# Recognition of methyltransferase-like 26 by a minibinder

A lone tryptophan, set in a helix, marked the site on methyltransferase-like 26 from the gambiae species complex that was addressed by a 93-residue minibinder. Every structure and every effect on binding described here came from a predictive model, not from measurement.

Target sequence: MNIMRRITNPAGERNKDPILDVLRRVLSKTEPNLRLLEISSGVGLHAAYFAKEFPNITFQPSEYDTTLFGSIDAYRQDVKNVEPPIFIDISKPCTDWQNEANINHTMPTGSIICSI

Starting binder: DDFEDEVIFVRDFDDGSVLIIEVDDDDNIVTVAPSPDRPDLARELYEKATFQGGLSPKEIRERAREFAKDRPNVIVLFTLPDGDTHAVVFRFR

This is the structural model for those sequences.
Amino acid sequence: MNIMRRITNPAGERNKDPILDVLRRVLSKTEPNLRLLEISSGVGLHAAYFAKEFPNITFQPSEYDTTLFGSIDAYRQDVKNVEPPIFIDISKPCTDWQNEANINHTMPTGSIICSI
Amino acid sequence: DDFEDEVIFVRDFDDGSVLIIEVDDDDNIVTVAPSPDRPDLARELYEKATFQGGLSPKEIRERAREFAKDRPNVIVLFTLPDGDTHAVVFRFR
Repeated sequence: MNIMRRITNPAGERNKDPILDVLRRVLSKTEPNLRLLEISSGVGLHAAYFAKEFPNITFQPSEYDTTLFGSIDAYRQDVKNVEPPIFIDISKPCTDWQNEANINHTMPTGSIICSI
Repeated sequence: DDFEDEVIFVRDFDDGSVLIIEVDDDDNIVTVAPSPDRPDLARELYEKATFQGGLSPKEIRERAREFAKDRPNVIVLFTLPDGDTHAVVFRFR
């Protein structure tokens, strides 16, 4: 059980807009039913911030450090296109992600999948 | 072969400045902003970047391509916790 409290991240606050400018160039705002896996979501600041710009994309945050899940949940309360966080250890093969994180339920085949 | 990946490496510095390095699917640097006159510095920064688990940009690209071979429309976004590298975006069609 994680406490739902937004944890501040000054680096994330500084770089969210430069990163969003990149996303505006490479992501569609009109293609429906896209799904995006975020690896190392941290405190959850970025997923919630970017999701406001892309209502056509469902964001799936993830973290290795599950103590951050409460913060991710707190940030996503203001948006409807961010899923609850899942655990991902990127040092493991992608098949382990699917088994441990139930990723096929939230990221079905033929969806946007991160394989980091 | 509709496969396309696009890597945009964003390097964030402690003084608040941001360097954007665009890399093609053959691992060539094609854009460096705002200072395009230093491609040697951009190459060094890109190659020295590390991601969660100690993975290099090339290793991240290889894993993304391997995973995506059976999954079209993959977008990858991740942020490093240390603030040095914040986004690598893969889009596959």

At the outset, the binder's first two strands lay against the target helix bearing Pro18 and Val22, its fourth strand met target Leu36 and Phe50, and its second helix reached target Ile90 and Cys94. Each step mutated the working design, the best binder so far. Mutated residues are always the binder's, and their contact partners the target's.

## Step 1: V18A, I20V and T79S

In the second strand, Val18 rested on Pro18 and Ile20 grazed Val22, while loop residue Thr79 hydrogen-bonded to His46. The variant was predicted to be affinity-neutral and was set aside. Ala18 and Val20 met the same partners, and Ser79 kept its bond while pairing with the Ile39 backbone. Smaller side chains apparently sufficed.

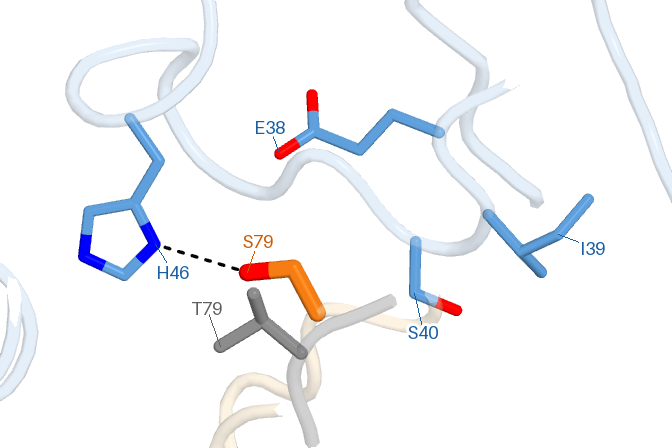
T79S (old side chain gray, new orange) is shown with target Glu38, Ile39, Ser40 and His46 (blue). These views use one predicted model apiece and draw its polar contacts as dashes; the description keeps to bonds found in a majority of the models.

## Step 2: F67Q, H86F and R93N

Helical Phe67 lay against Cys94 and Cys114, fifth-strand His86 hydrogen-bonded to Asn15, and Arg93 had no regular partner. Per the model, these mutations probably impaired recognition, and they were dropped. The binder could not be placed reliably, so lost aromatic packing and lost hydrogen bonding remained only possible causes.

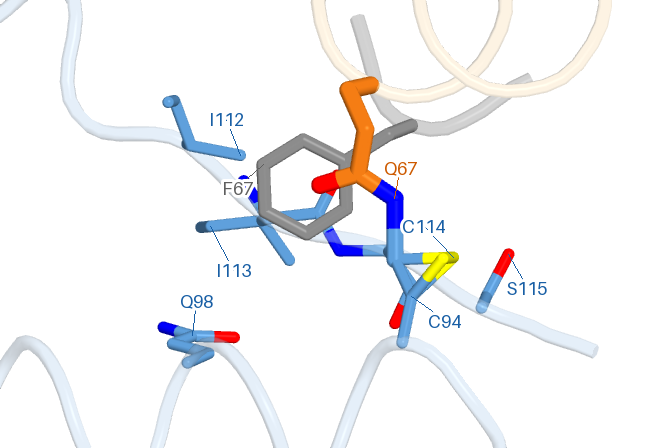
F67Q is shown near target Cys94, Ile113 and Cys114.

## Step 3: E22L, Q52I and V89S

Strand residue Glu22 formed a salt bridge with Arg25, loop residue Gln52 bonded to Ser40 beside Tyr64 and Ile90, and strand residue Val89 brushed the Val22 helix. The computed verdict for binding was severe impairment, and the variant was discarded. No dependable arrangement emerged, although removing two polar partners may have contributed.

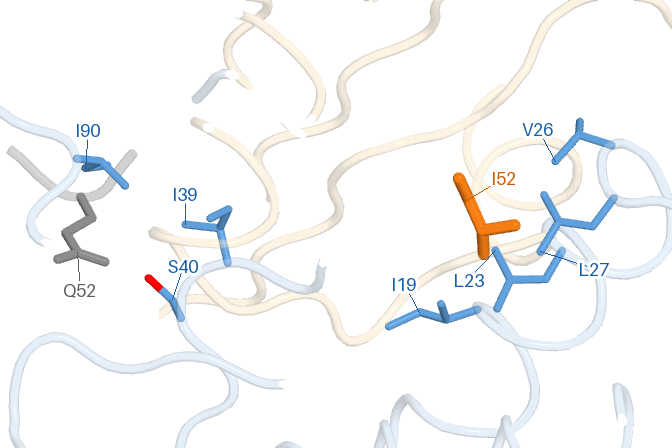
Q52I, overlaid on the earlier pose, is shown with target Ile39, Ser40 and Ile90.

## Step 4: R71F

Arg71, in the loop before the fourth strand, only skimmed Gln98 and Asn104. The change was modelled as affinity-neutral and was not kept. The new ring settled against Gln98 while binder Pro72 left target Gly110, perhaps an even trade.

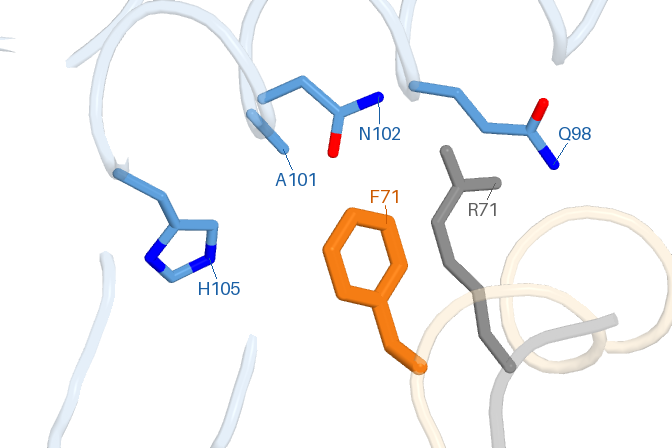
R71F, with the old binder overlaid on the new pose, is shown near target Gln98, Ala101 and His105.

## Step 5: V74T

Val74, in the fourth strand, leaned on Ile113. According to the model, V74T probably enhanced recognition, and it entered the working design. The binder shifted: Thr74 lightly met Arg35 and Met107, while binder Glu6, Ile20 and Arg63 gained packing against target Val26, Val22 and Ile90, respectively. Threonine replaces one valine methyl with a hydroxyl, and the benefit seemed to come from repositioning more than from its own contacts.

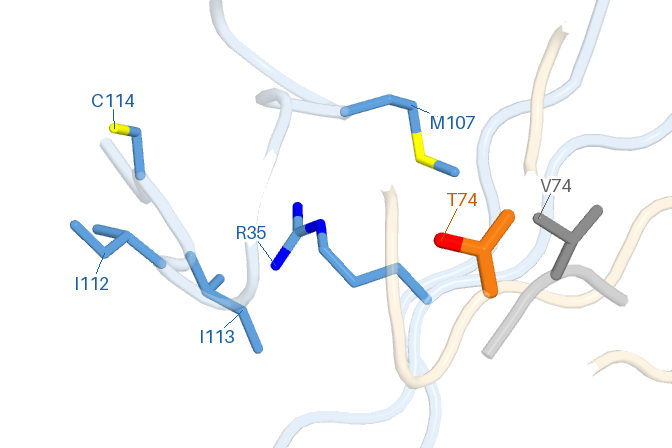
V74T is shown with target Arg35, Met107 and Ile113.

## Step 6: D12T, R71N and I75V

First-strand Asp12 grazed Ala11 and Asn15, and Arg71 now engaged Gln98, Asn104, Met107 and Thr109. Fourth-strand Ile75 touched Leu27 and Leu36 while pairing with the backbone of Arg35 and Leu37. The predicted verdict was improvement, and all three mutations were carried forward.

Thr12 nestled against Asn15 and Pro18, Asn71 hydrogen-bonded to the Ile113 backbone, and Val75 preserved its predecessor's contacts. Binder Arg63 added bonds to the backbone of target Ser91 and Lys92. Compact, uncharged polar groups plausibly suited these surfaces, but no mutation could be credited alone.

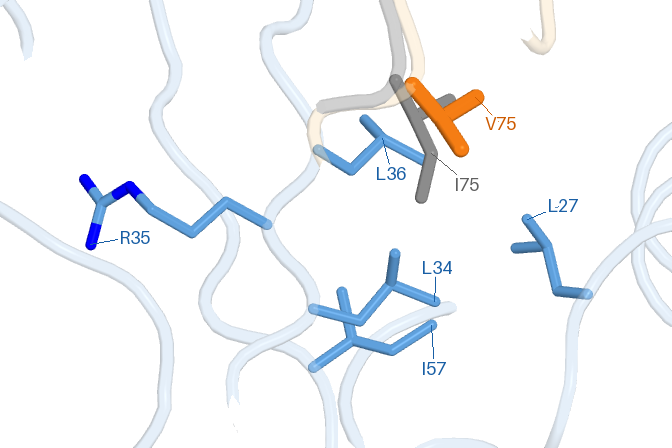
I75V is shown with target Leu27, Arg35 and Leu36.

## Step 7: Q52S, P81E and R91V

Gln52 still held Ser40, Tyr64 and Ile90, loop residue Pro81 skimmed Asn9 and Ala11, and fifth-strand Arg91 lay on Val26. The variant was predicted to be strongly affinity-reducing and was rejected. Ser52 retained Ser40 and Ile90 but lost Tyr64, Glu81 brushed Ser40, and Val91 stayed on Val26. Serine's shorter reach may have mattered, as may binder Arg63 loosening from target Ile90 and Ser91.

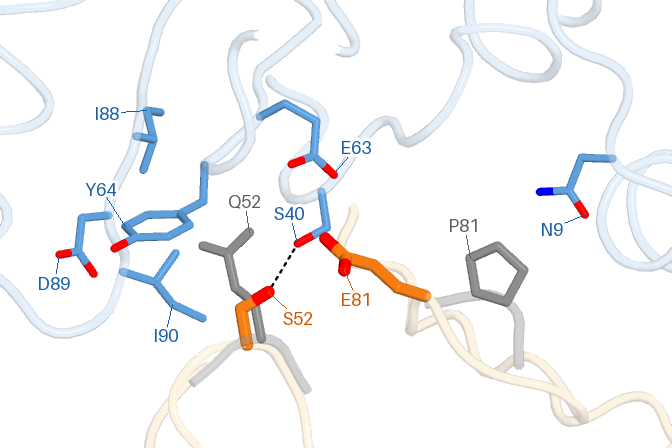
Q52S and P81E are shown with target Asn9, Ser40, Tyr64 and Ile90.

## Step 8: T74W

Thr74 by now sat against Arg35 and Leu36. Per the model, T74W probably left recognition intact, and threonine stayed. The indole also reached Leu37, Gln60 and Ile112, but binder Thr85 lost its bond to target Asn15. Broader contact here apparently offered no net advantage.

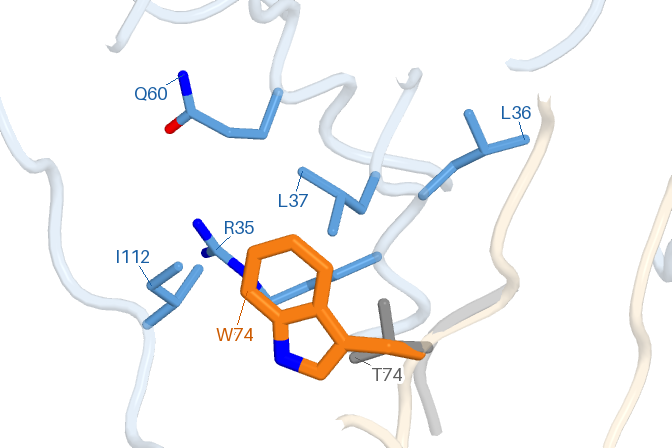
T74W is shown with target Arg35, Leu37, Gln60 and Ile112.

## Step 9: L77F

Fourth-strand Leu77 touched Leu36 and Phe50 and paired with the backbone of Leu37 and Ile39. The computed verdict was essentially no change, so leucine remained. Phe77 added Ile19 and Glu38, while the salt bridge from binder Glu22 to target Arg25 disappeared. Either hydrophobic side chain seemed compatible with the strand pairing.

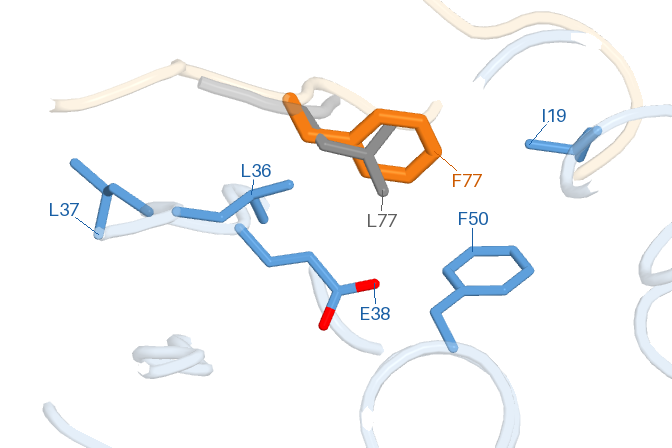
L77F is shown with target Ile19, Leu36, Glu38 and Phe50.

## Step 10: N73Y

Loop residue Asn73 shared a backbone hydrogen bond with Arg35. The change was modelled as sharply affinity-reducing and was discarded. Tyr73 lay across Arg35, Leu36 and Leu37 without that bond, the binder moved, and its Gln52 released target Ser40. The ring may have pushed the paired strands out of position.

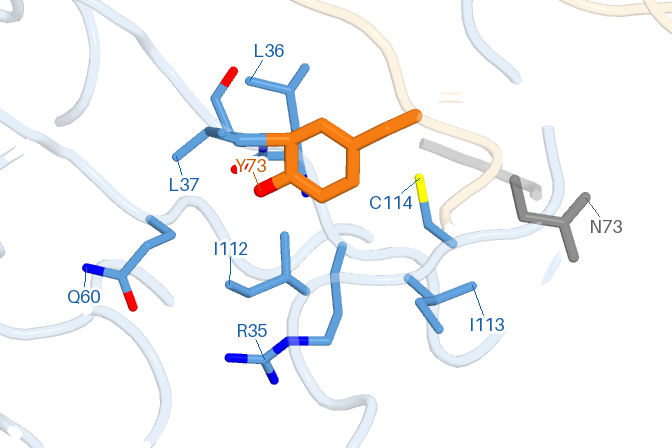
N73Y, with the old binder overlaid on the new pose, is shown near target Arg35, Leu36 and Leu37.

## Step 11: L55D, N71W and T85F

Among these loop residues, Leu55 covered Ile90 and Ser91, Asn71 bonded to the Ile113 backbone, and Thr85 bonded to Asn15. In the model, the mutations probably impaired recognition greatly, and none was kept. Asp55 and Phe85 found no lasting partners, while Trp71 turned to Gln98, Ala101 and Met107. Placing a charge beside nonpolar Ile90 and giving up the original hydrogen bonds could each have been costly.

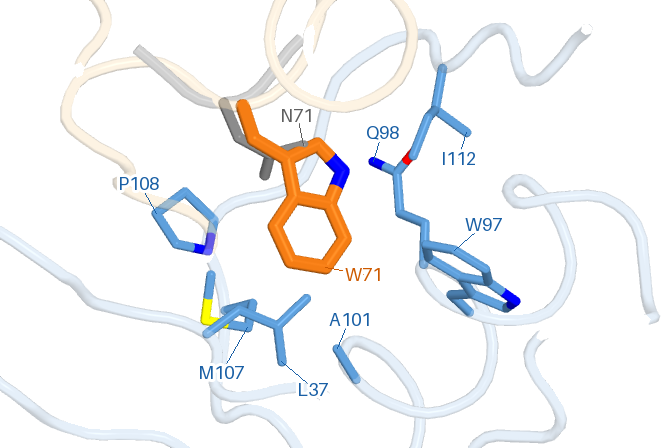
N71W is shown with target Gln98, Ala101 and Met107.

## Step 12: N71M and V75F

Asn71 held the Ile113 backbone, and Val75 met Leu27 and Leu36 within the strand pairing. The predicted verdict was heavy impairment, and the working design stood. Met71 touched Ser111 and Ile112 without a hydrogen bond. Phe75 kept only Leu36 and lost its backbone bonds, suggesting that the ring fitted poorly, though its effect could not be separated from methionine's.

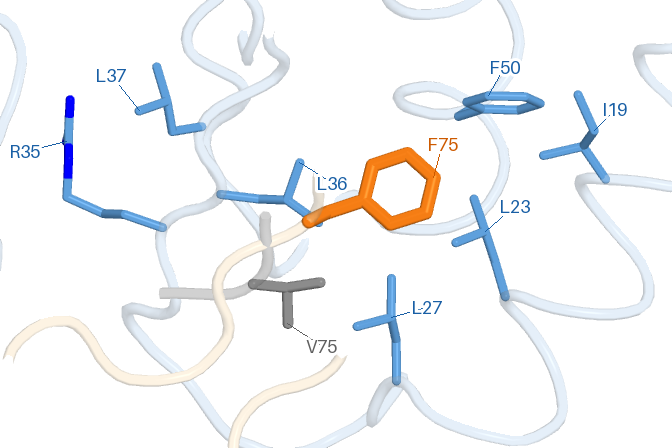
V75F is shown with target Leu27, Arg35, Leu36 and Leu37.

## Step 13: E66D, N71L and T85Q

Helical Glu66 grazed Pro93 and Cys94, while Asn71 and Thr85 bonded to Ile113 and Asn15. The variant was computed to be strongly affinity-reducing and was dropped. Asp66 and Gln85 made only faint contacts, and Leu71 rested on Ile112. Every replacement of Asn71 had lost its backbone partner, hinting that the amide mattered, although each came with other mutations.

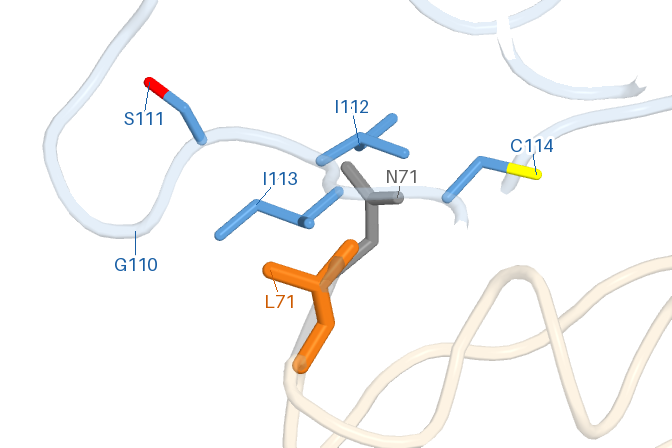
N71L is shown with target Ile112, Ile113 and Cys114.

## Step 14: P39R, V75I and F78V

First-helix Pro39 had no stable contact, Val75 met Leu27 and Leu36, and fourth-strand Phe78 touched Ile39 and Ile90. Per the model, recognition probably stayed intact, and the set was not adopted. Arg39 remained unengaged, Ile75 behaved like valine, and Val78 kept only Ile39. Binder Gln52 gained a bond to the target's Ile90 backbone, possibly compensating for the missing ring.

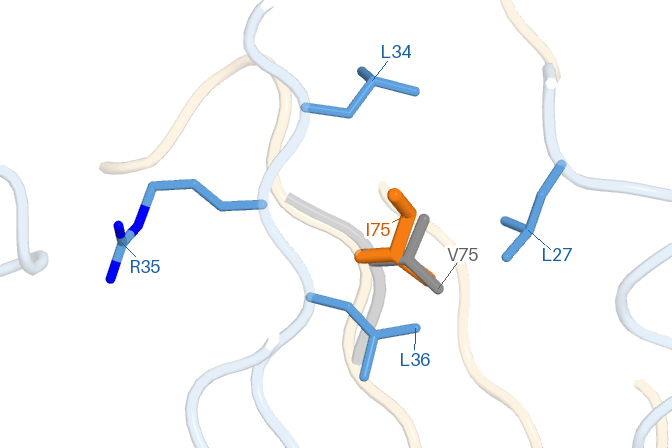
V75I is shown with target Leu27, Arg35 and Leu36.

## Step 15: I8Y and F78V

First-strand Ile8 lay on Val22, and Phe78 spanned Ile39 and Ile90. The modelled verdict was a large improvement, and both mutations joined the working design. Tyr8 covered Val22 and Val26, a helical turn apart, as a broad ring can. Val78 kept Ile39, while binder Gln52 and Ile60 made new contacts with target Ile90. Salt bridges to target Arg14 and Arg25 were lost. Better nonpolar fit may have outweighed them, but neither mutation was tried alone.

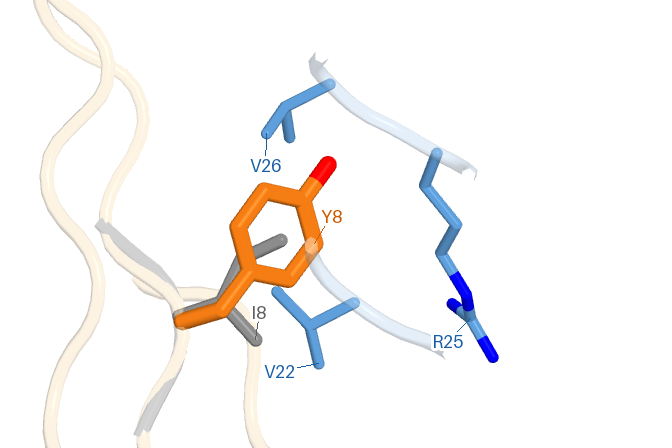
I8Y is shown with target Val22, Arg25 and Val26.

## Step 16: T79N

Thr79 hydrogen-bonded to the backbone of Ile39 and Ser40. The change was predicted to be affinity-reducing, and threonine stayed. Asn79 kept both bonds and added one to Glu38, but binder Gln52 lost target Ser40, and binder Phe67 lost target Ile113 and Cys114. The local gain apparently disturbed more useful contacts.

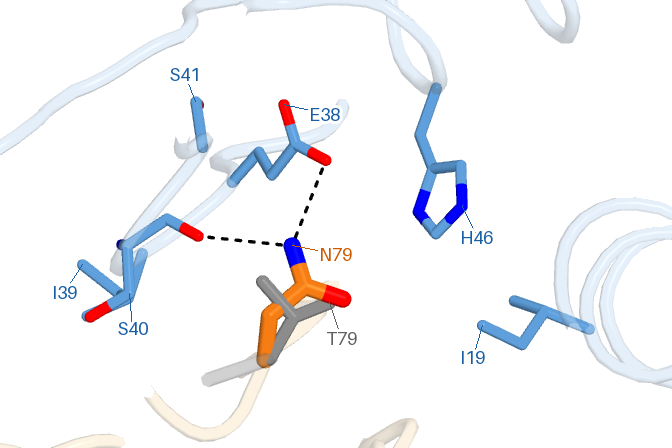
T79N is shown with target Glu38, Ile39 and Ser40.

## Step 17: R38S and F67V

Loop residue Arg38 had no consistent partner, whereas Phe67 sat among Leu37, Cys94, Trp97, Ile113 and Cys114. By the model's account, the pair probably impaired recognition, and it was rejected. Ser38 stayed unengaged, and Val67 reached only Leu37 and Trp97. An underfilled hydrophobic pocket was a plausible cause, though not an isolated one.

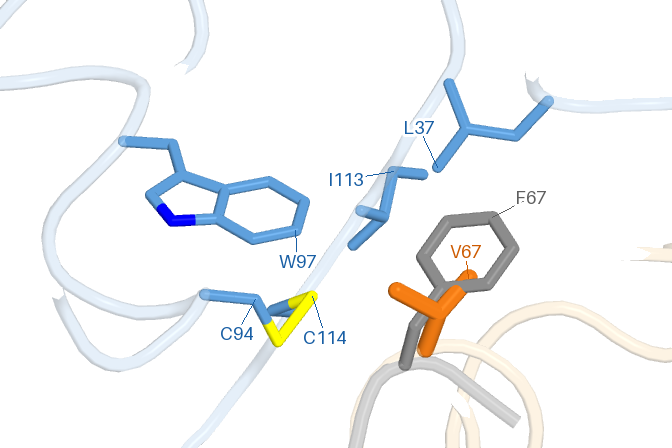
F67V is shown with target Leu37, Cys94, Trp97, Ile113 and Cys114.

## Step 18: V78I and R93L

Val78 touched Ile39, and terminal Arg93 brushed Val26. The computed verdict was severe impairment, so neither mutation was retained. Ile78 still met Ile39 and Leu93 lacked a partner, while binder Asn73 and Arg91 lost contacts with target Glu31 and Val26. The contacts did not explain so large a penalty, especially as position 78 had earlier accommodated phenylalanine.

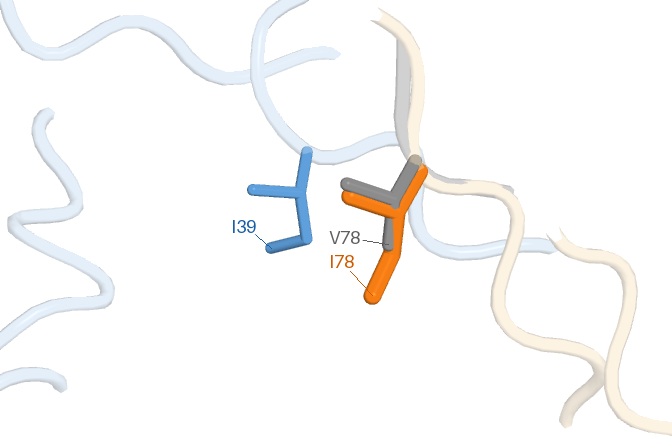
V78I is shown with target Ile39.

## Step 19: E6W

First-strand Glu6 only skimmed Val26. The change was predicted to be strongly affinity-reducing and was discarded. Trp6 settled on Val26, but binder Val10 left target Pro18, and binder Phe67 left target Ile113 and Cys114. Accommodating the indole may have strained the fit elsewhere.

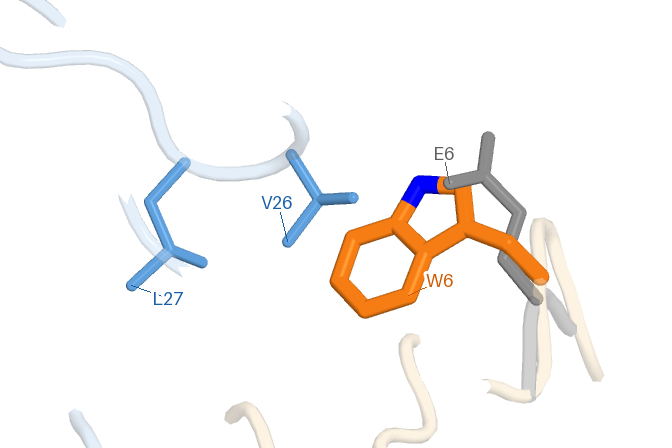
E6W is shown with target Val26 and Leu27.

## The resulting binder and the target's preferences

The best design arose in step 15 and carried I8Y, D12T, R71N, V74T, I75V and F78V. Its predicted binding was far better than the starting binder's, and its interface was modelled with confidence.

Final binder: DDFEDEVYFVRTFDDGSVLIIEVDDDDNIVTVAPSPDRPDLARELYEKATFQGGLSPKEIRERAREFAKDNPNTVVLVTLPDGDTHAVVFRFR

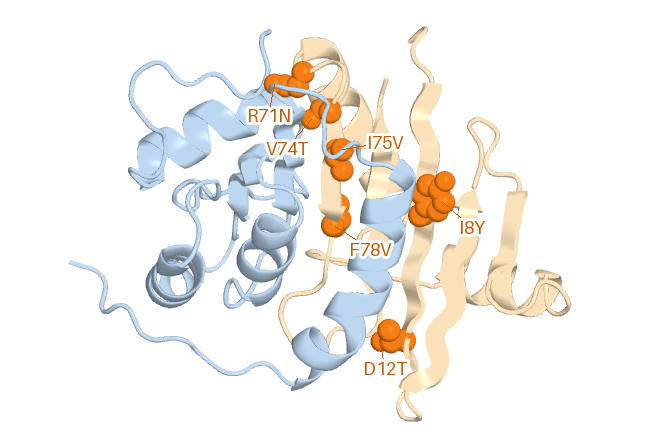
The final complex is shown with the target pale blue, the binder pale orange and side chains differing from the start as orange spheres.

The predictions favored a binder that paired its backbone at positions 75, 77 and 79 with target Arg35, Leu37 and Ile39. Along this stretch they accepted valine or isoleucine at 75, leucine or phenylalanine at 77, and threonine or serine at 79, and preferred threonine to valine at 74. They also favored binder Tyr8 across target Val22 and Val26, in combination with binder Val78, and binder Phe67 in the pocket beside target Trp97. Polar support came from binder Gln52 at target Ser40, binder Arg63 along the target's Ile90 loop, and binder Asn71 at the target's Ile113 backbone.

The predictions disfavored tryptophan at binder position 6, tyrosine at 73 and asparagine at 79. Less certainly, since these came in combinations, they argued against a ring at 75, a charge at 55, smaller residues at 67, and replacement of Gln52 or Asn71. New contacts were generally not worth making at the expense of the strand pairing or the aromatic pocket.